# Minibinder mutations against the LWR-salt protein from Haloferacales

Target sequence: MQANYVFRVTIRIDPSEVRLDPNTFETICRLPAATPGADGWLFFQHNLWRGDVADADHMRALLTDTLGAEVIEASFSELETDAAYRAALESEIETDLSRFNADSVEAVLHQHLGSSIHIRGSEAISGDE

Starting binder, 63 residues: SAEEVLERLIASFPKLKGNNPEDIREVRELLESPEAQEVMEKYADDKNVQAFFQLIRQALERQ

Predicted complex (target, then binder):
């Protein structure tokens, strides 16, 4: 099972002694999602709110370190997932639902990810609901 | 100049989001040019420049 948190980022290129125009570009950064229940699986709870970045300064620093390049802007695009990961995530949330202060697994996912979940393969999406 | 090629590559990066074969060919040719190689060597110790070349190369490979 595989999933990624997908971010749209703006990167600045500013080599010494040269003034560039343009000096930024936008790209996509994919962060591998931890297996539900493993260390770091609560990334969505700690970093995302209503389908976007909860703390802009923290996320820019995290993505700068991840990419090895200066990230000056970042926005959340989606959780890109297969059906198996989505099912495992839902199961793990349900196991300790009270920790999320929400009435259902669906409410937890919407609260943090919004409607920004993309399941690879339409047939897998249909079969995994 | 080498810096002008770097600026052209940065400006051309958005063209790789589409699937226009002519745009992709033009960016690939620019990236493979001697001037682009000169930029990579001149800024070998600049992490942002090196990351840019890695990312543009990855974007071209997805085509």
């Amino acid at each position: 099972m595989q999933a990624n948190y997908v971010f749209r980022v703006t990167i600045r290129i500013d080599p010494s002694e040269v003034r560039l125009d343009p000096n930024t570009f936008e790209t996509i950064c994919r962060l591998p999602a931890a297996t539900p229940g493993a260390d770091g699986w609560l990334f969505f709870q700690h970093n995302l709110w209503r389908g976007d970045v909860a703390d802009a300064d923290h996320m820019r620093a995290l993505l700068t370190d991840t990419l090895g390049a200066e990230v000056i802007e970042a926005s959340f695009s989606e959780l890109e997932t297969d059906a198996a990961y989505r099912a495992a995530l839902e199961s793990e949330i349900e196991t300790d639902l009270s920790r999320f202060n929400a009435d259902s697994v669906e409410a937890v996912l919407h609260q943090h990810l919004g409607s920004s979940i993309h399941i690879r393969g339409s047939e897998a999406i249909s079969g995994d609901e | 100049s080498a810096e002008e090629v770097l600026e052209r590559l940065i400006a051309s990066f958005p063209k790789l989001k589409g699937n226009n074969p002519e745009d992709i060919r033009e960016v690939r040719e620019l990236l493979e040019s001697p001037e682009a190689q000169e930029v990579m060597e001149k800024y070998a110790d600049d992490k942002n420049v090196q990351a840019f070349f890695q990312l543009i190369r990855q974007a071209l490979e997805r085509q």

All structures and binding effects described here were computed, not measured.

## Step 1: F13M

Predicted binding improved slightly or more after F13M.

The binder's Phe13, in helix 1, had rested against target strand residues Phe25 and Thr27; methionine kept only Phe25. Elsewhere, binder Glu3 reached target Leu20, Ile10 reached Asn23, and Asn48 hydrogen-bonded to the target's Asp14 backbone. The flexible side chain may have let the binder settle closer. This design became the incumbent, the best so far.

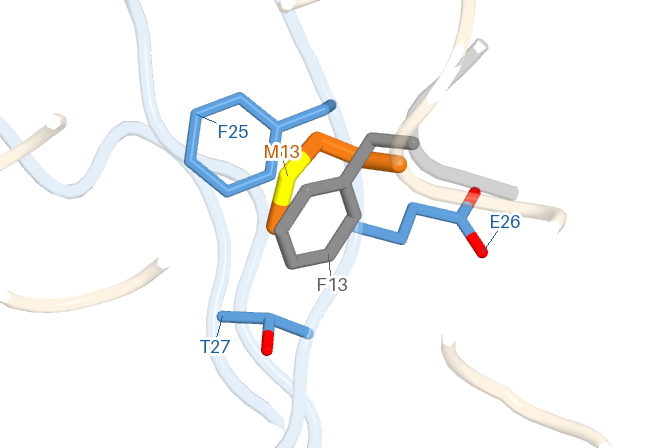
F13M near target Phe25, Glu26 and Thr27, with the old side chain gray, the new one orange and target residues blue. The close-ups each come from a single predicted structure, whose polar contacts are dashed; the text counts only contacts that most of the models share.

## Step 2: E3L, V49A and L55M

With E3L, V49A and L55M, the binder showed a large loss in predicted affinity. No reliable placement on the target emerged. Previously, Glu3 in helix 1 had touched target Val18 and Leu20, while in helix 4 Val49 had met target Pro15 and Leu55 had grazed Ile11, Phe25 and Leu67. The step could not apportion blame, and all were discarded.

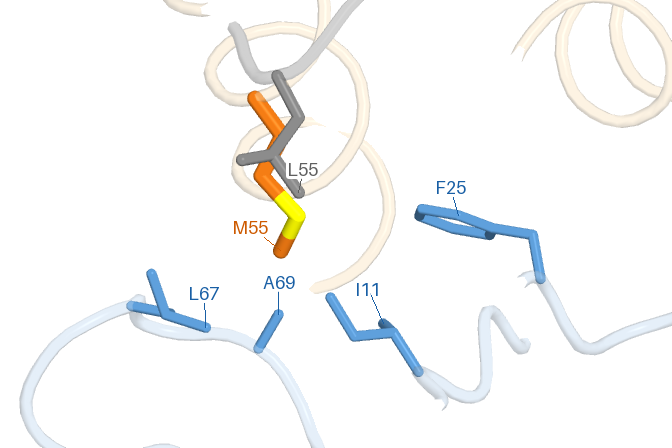
L55M near target Ile11, Phe25, Leu67 and Ala69.

## Step 3: E7V and K47D

E7V with K47D probably made a worse binder. In helix 1, Glu7 had lain against target loop residues Leu20, Asp21 and Pro22, hydrogen-bonding to the Asp21 backbone. Valine, with no polar side-chain atoms, lost that bond and Pro22. In helix 4, Asp47 gave up lysine's faint contact with target Gly68, and neighboring Asn48 lost its bond to target Asp14. Either mutation could have been responsible; neither was kept.

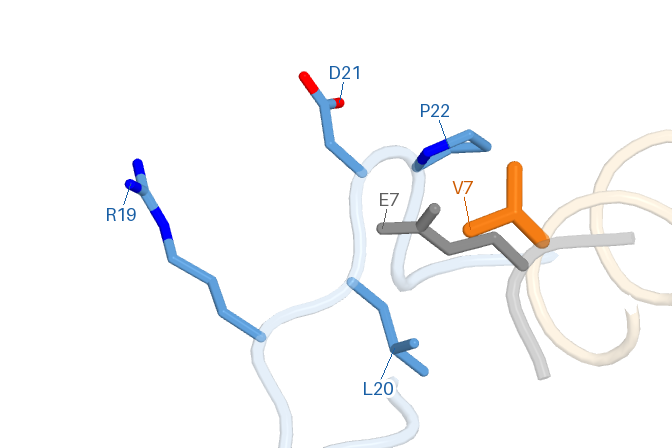
E7V near target Arg19, Leu20, Asp21 and Pro22.

## Step 4: E3L

The consequence of E3L alone was greatly weakened predicted binding. Leucine kept target Leu20 but lost Val18. Further along helix 1, Glu7 lost packing against target Leu20 and Asp21, and Ile10 left Asn23. Despite its nonpolar neighbors, leucine apparently unsettled the helix against this loop, which may also explain part of step 2. Glu3 stayed.

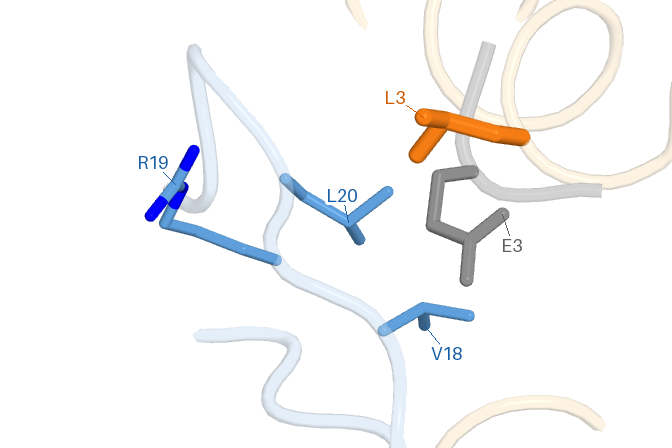
E3L near target Val18, Arg19 and Leu20.

## Step 5: K47R

K47R was tried, and modeled binding held steady. Like lysine, arginine only brushed target Gly68, so exchanging long, positive side chains at this edge of helix 4 seemed immaterial. The incumbent stood.

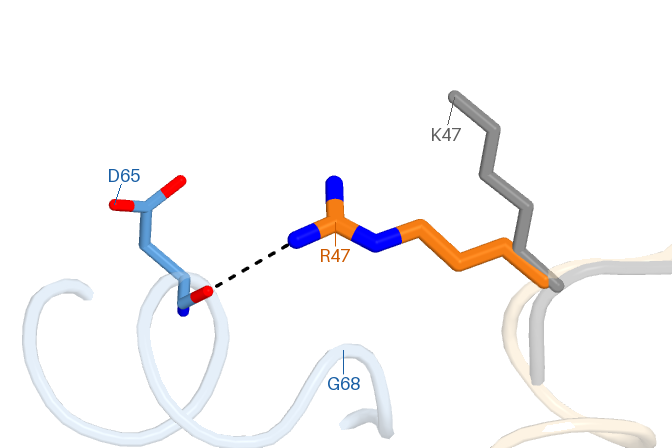
K47R near target Asp65 and Gly68.

## Step 6: E7Y

The model suggested that E7Y loosened binding severely. No dependable complex was found, so new contacts could not be read. A bulky ring may not fit where glutamate had met target Leu20 through Pro22. Glu7 was retained.

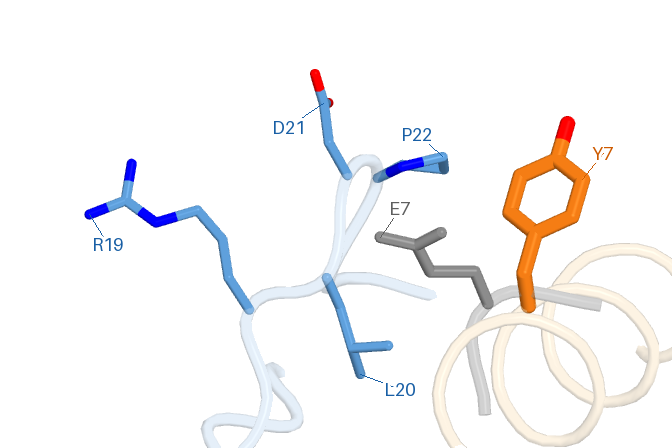
E7Y near target Arg19, Leu20, Asp21 and Pro22.

## Step 7: R62Q

Predicted binding deteriorated after R62Q. Arg62, at the end of helix 4, had sat near the like-charged target Arg30; glutamine made no lasting contact. Binder Leu55 gained packing on target Phe25, while Glu3 lost Leu20. Removing an apparent repulsion did not help, and the mutation was dropped.

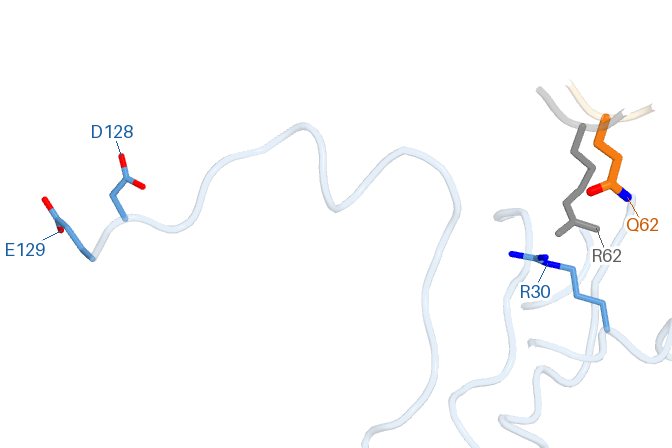
R62Q near target Arg30, Asp128 and Glu129.

## Step 8: R62W

After R62W, the binder showed lower predicted affinity than the incumbent. Tryptophan lay against target Asn4 and Arg30, and binder Tyr43 gained contact with Val18, so the contacts did not explain the loss. Both replacements removed a positive charge, which may be useful against this acidic target. Arg62 stayed.

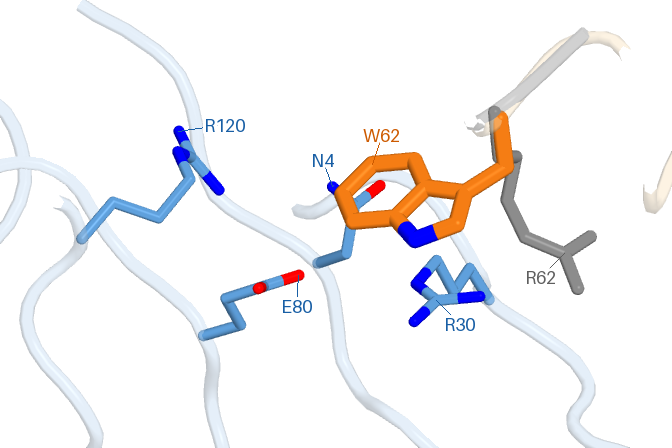
R62W near target Asn4, Arg30, Glu80 and Arg120, with the old binder laid onto the new pose.

## Step 9: N48I

N48I probably made a better binder. Asn48, in helix 4, had touched target Ile13 and bonded to the Asp14 backbone. Isoleucine gave up the bond but packed along Ile13, Asp14 and Pro15. Binder Tyr43 gained target Val18, while Ala51 lost packing on Ala69. Nonpolar coverage of this loop seemed worth more than the hydrogen bond, and this became the incumbent.

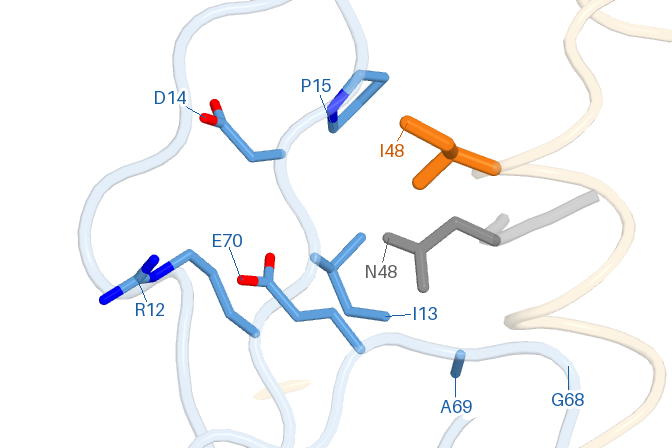
N48I near target Ile13, Asp14, Pro15 and Ala69.

## Step 10: E7Q

The consequence of E7Q was preserved predicted binding. Glutamine still packed on target Leu20 and Asp21 and bonded to the backbones of Asp21 and now Pro22. Binder Leu6 gained target Val18 and Ile10 gained Leu20, while Glu3 lost Leu20 and Ile10 lost Asn23. Alongside valine and tyrosine, this suggested that a slender polar side chain mattered more than charge. Glu7 remained.

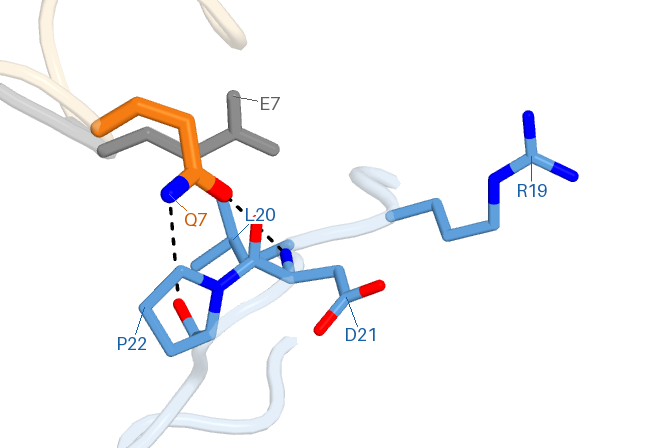
E7Q near target Arg19, Leu20, Asp21 and Pro22.

## Step 11: I48H

I48H was tried, and modeled binding dropped. Histidine kept target Asp14 and Pro15 but lost Ile13, although binder Asp46 picked up Pro15. Like asparagine, the polar ring seemed a poorer match for this patch than isoleucine, which stayed.

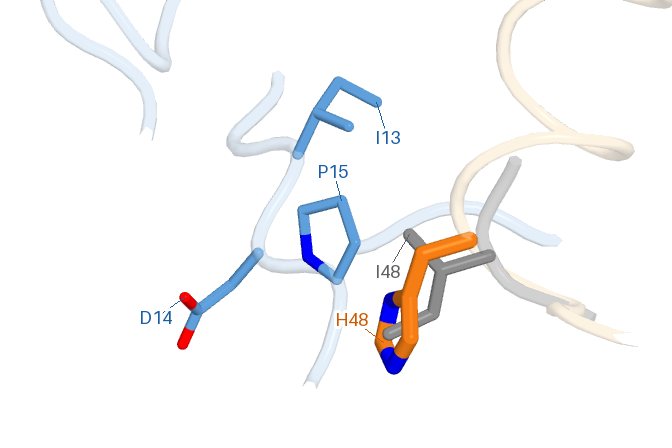
I48H near target Ile13, Asp14 and Pro15.

## Step 12: K17D and F52L

The modeled complex suggested that K17D with F52L tightened binding. In helix 1, Lys17 had formed a salt bridge with target Glu26. Aspartate lost it but kept packing on Thr27 and Ile28, and hydrogen-bonded to Thr27 and the Ile28 backbone. In helix 4, Leu52 covered target Ile13 and Phe25 as phenylalanine had. The new bonds to the strand offered a plausible reason, but neither mutation was isolated. Both entered the incumbent.

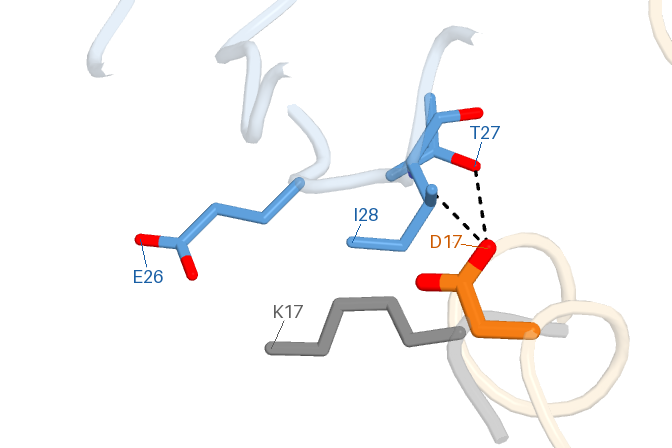
K17D near target Glu26, Thr27 and Ile28.

## Step 13: L6F and D17Y

Predicted binding deteriorated sharply after L6F and D17Y, and no trustworthy complex remained. In helix 1, Leu6 had packed on target Leu20, and Asp17 had bonded to Thr27 and Ile28. Either larger ring could have crowded the interface, and tyrosine was unlikely to reproduce aspartate's short-reach bonds. Both were discarded.

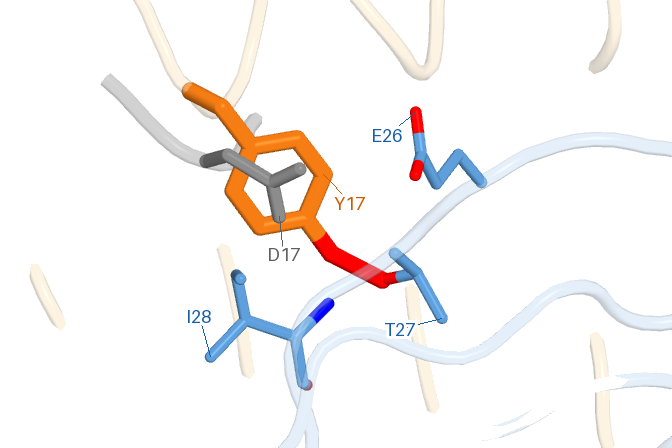
D17Y near target Glu26, Thr27 and Ile28.

## Step 14: A11R, A51K and A59K

After A11R, A51K and A59K, the binder showed a gain in predicted affinity. The alanines had made little or no contact. Arg11, in helix 1, now reached target Pro22. In helix 4, Lys51 bonded to the target's Leu67 backbone and packed on Gly68 and Ala69, while Lys59 bonded to Thr27 and the Ile28 backbone. Binder Leu55 lost target Ile11 and Leu67. Longer reach and added positive charge may both have helped, though individual contributions were unresolved. All were carried forward.

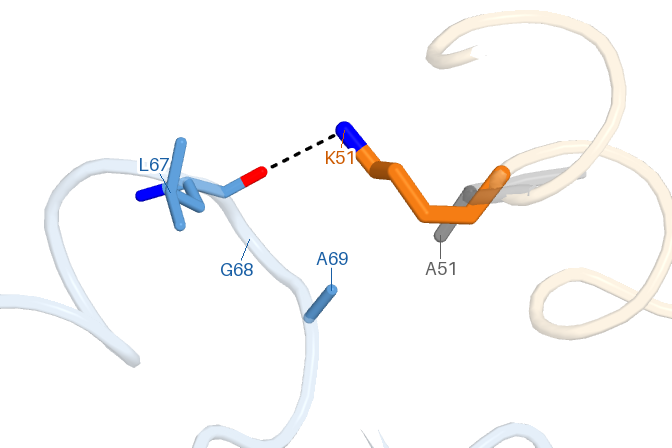
A51K near target Leu67, Gly68 and Ala69.

## Step 15: Y43F

Y43F was probably neutral for binding. In helix 3, phenylalanine lay against target Val18 as tyrosine had, although binder Ile10 lost target Asn23. The hydroxyl appeared dispensable, and the incumbent was unchanged.

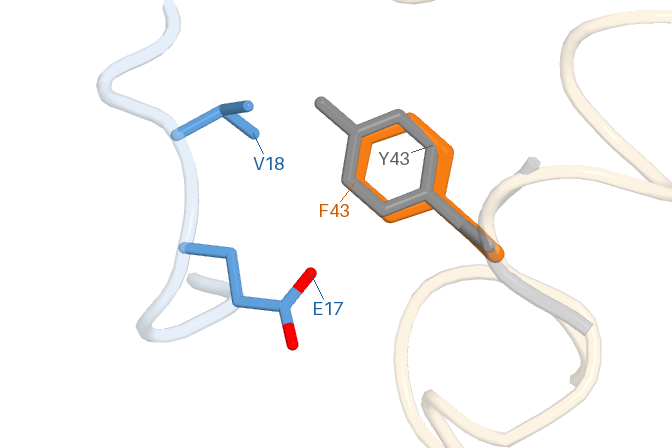
Y43F near target Glu17 and Val18.

## Step 16: I10K

The consequence of I10K was much weaker predicted binding. Ile10, in helix 1, had nestled among target Ile13, Pro22, Asn23 and Phe25. Lysine bonded to the Pro22 backbone but kept packing only on Phe25. Binder Leu6 shifted from target Leu20 to Val18, Glu3 lost Leu20, and Glu7 lost packing on Asp21. A charge in this largely nonpolar site probably disturbed the helix's fit. Ile10 stayed.

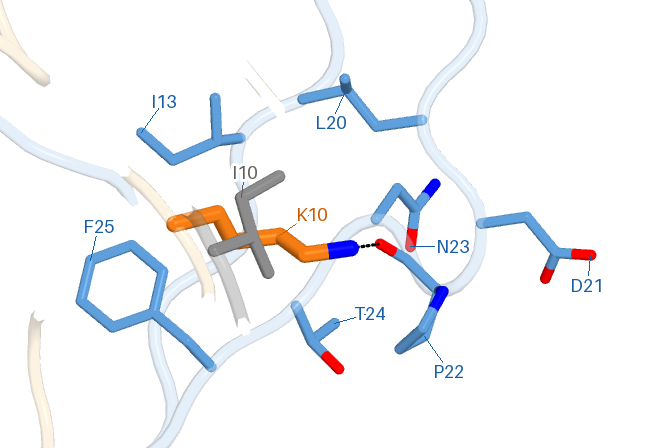
I10K near target Ile13, Pro22, Asn23 and Phe25.

## The final design

The best design came from step 14 and carried A11R, F13M, K17D, N48I, A51K, F52L and A59K. It was predicted to bind far better than the start, with a confidently modeled interface.

Final sequence: SAEEVLERLIRSMPKLDGNNPEDIREVRELLESPEAQEVMEKYADDKIVQKLFQLIRQKLERQ

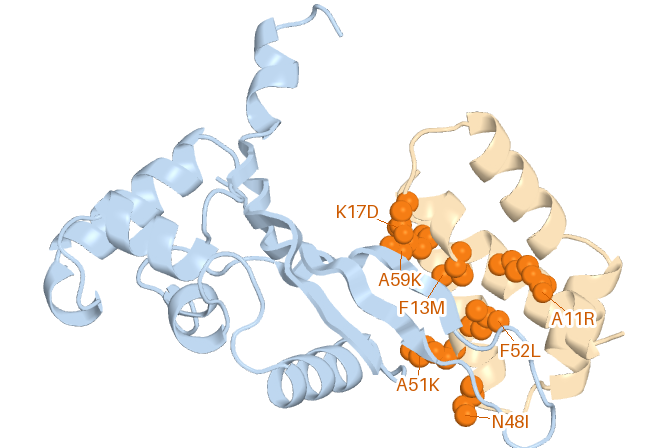
The final complex, with the target pale blue, the binder pale orange and side chains that differ from the start as orange spheres.

## What the target wants

The predictions favored a nonpolar core over target Ile13, Pro15 and Phe25: isoleucine at binder positions 10 and 48 and methionine at 13, supported by Val49 and Leu52. Along the target's Val18 to Pro22 loop, they favored Glu3 and a hydrogen-bonding glutamate or glutamine at 7, accompanied by Leu6 and either tyrosine or phenylalanine at 43.

Around that core, they favored polar side chains reaching the target backbone, with Asp17 and Lys59 at Ile28 and Lys51 at Leu67, plus Arg11 against Pro22. These were supported only as parts of combined mutations.

They disfavored lysine at binder position 10, leucine at 3, tyrosine at 7, paired aromatics at 6 and 17, polar residues at 48, and replacing Arg62 with glutamine or tryptophan, despite its like-charged neighbor.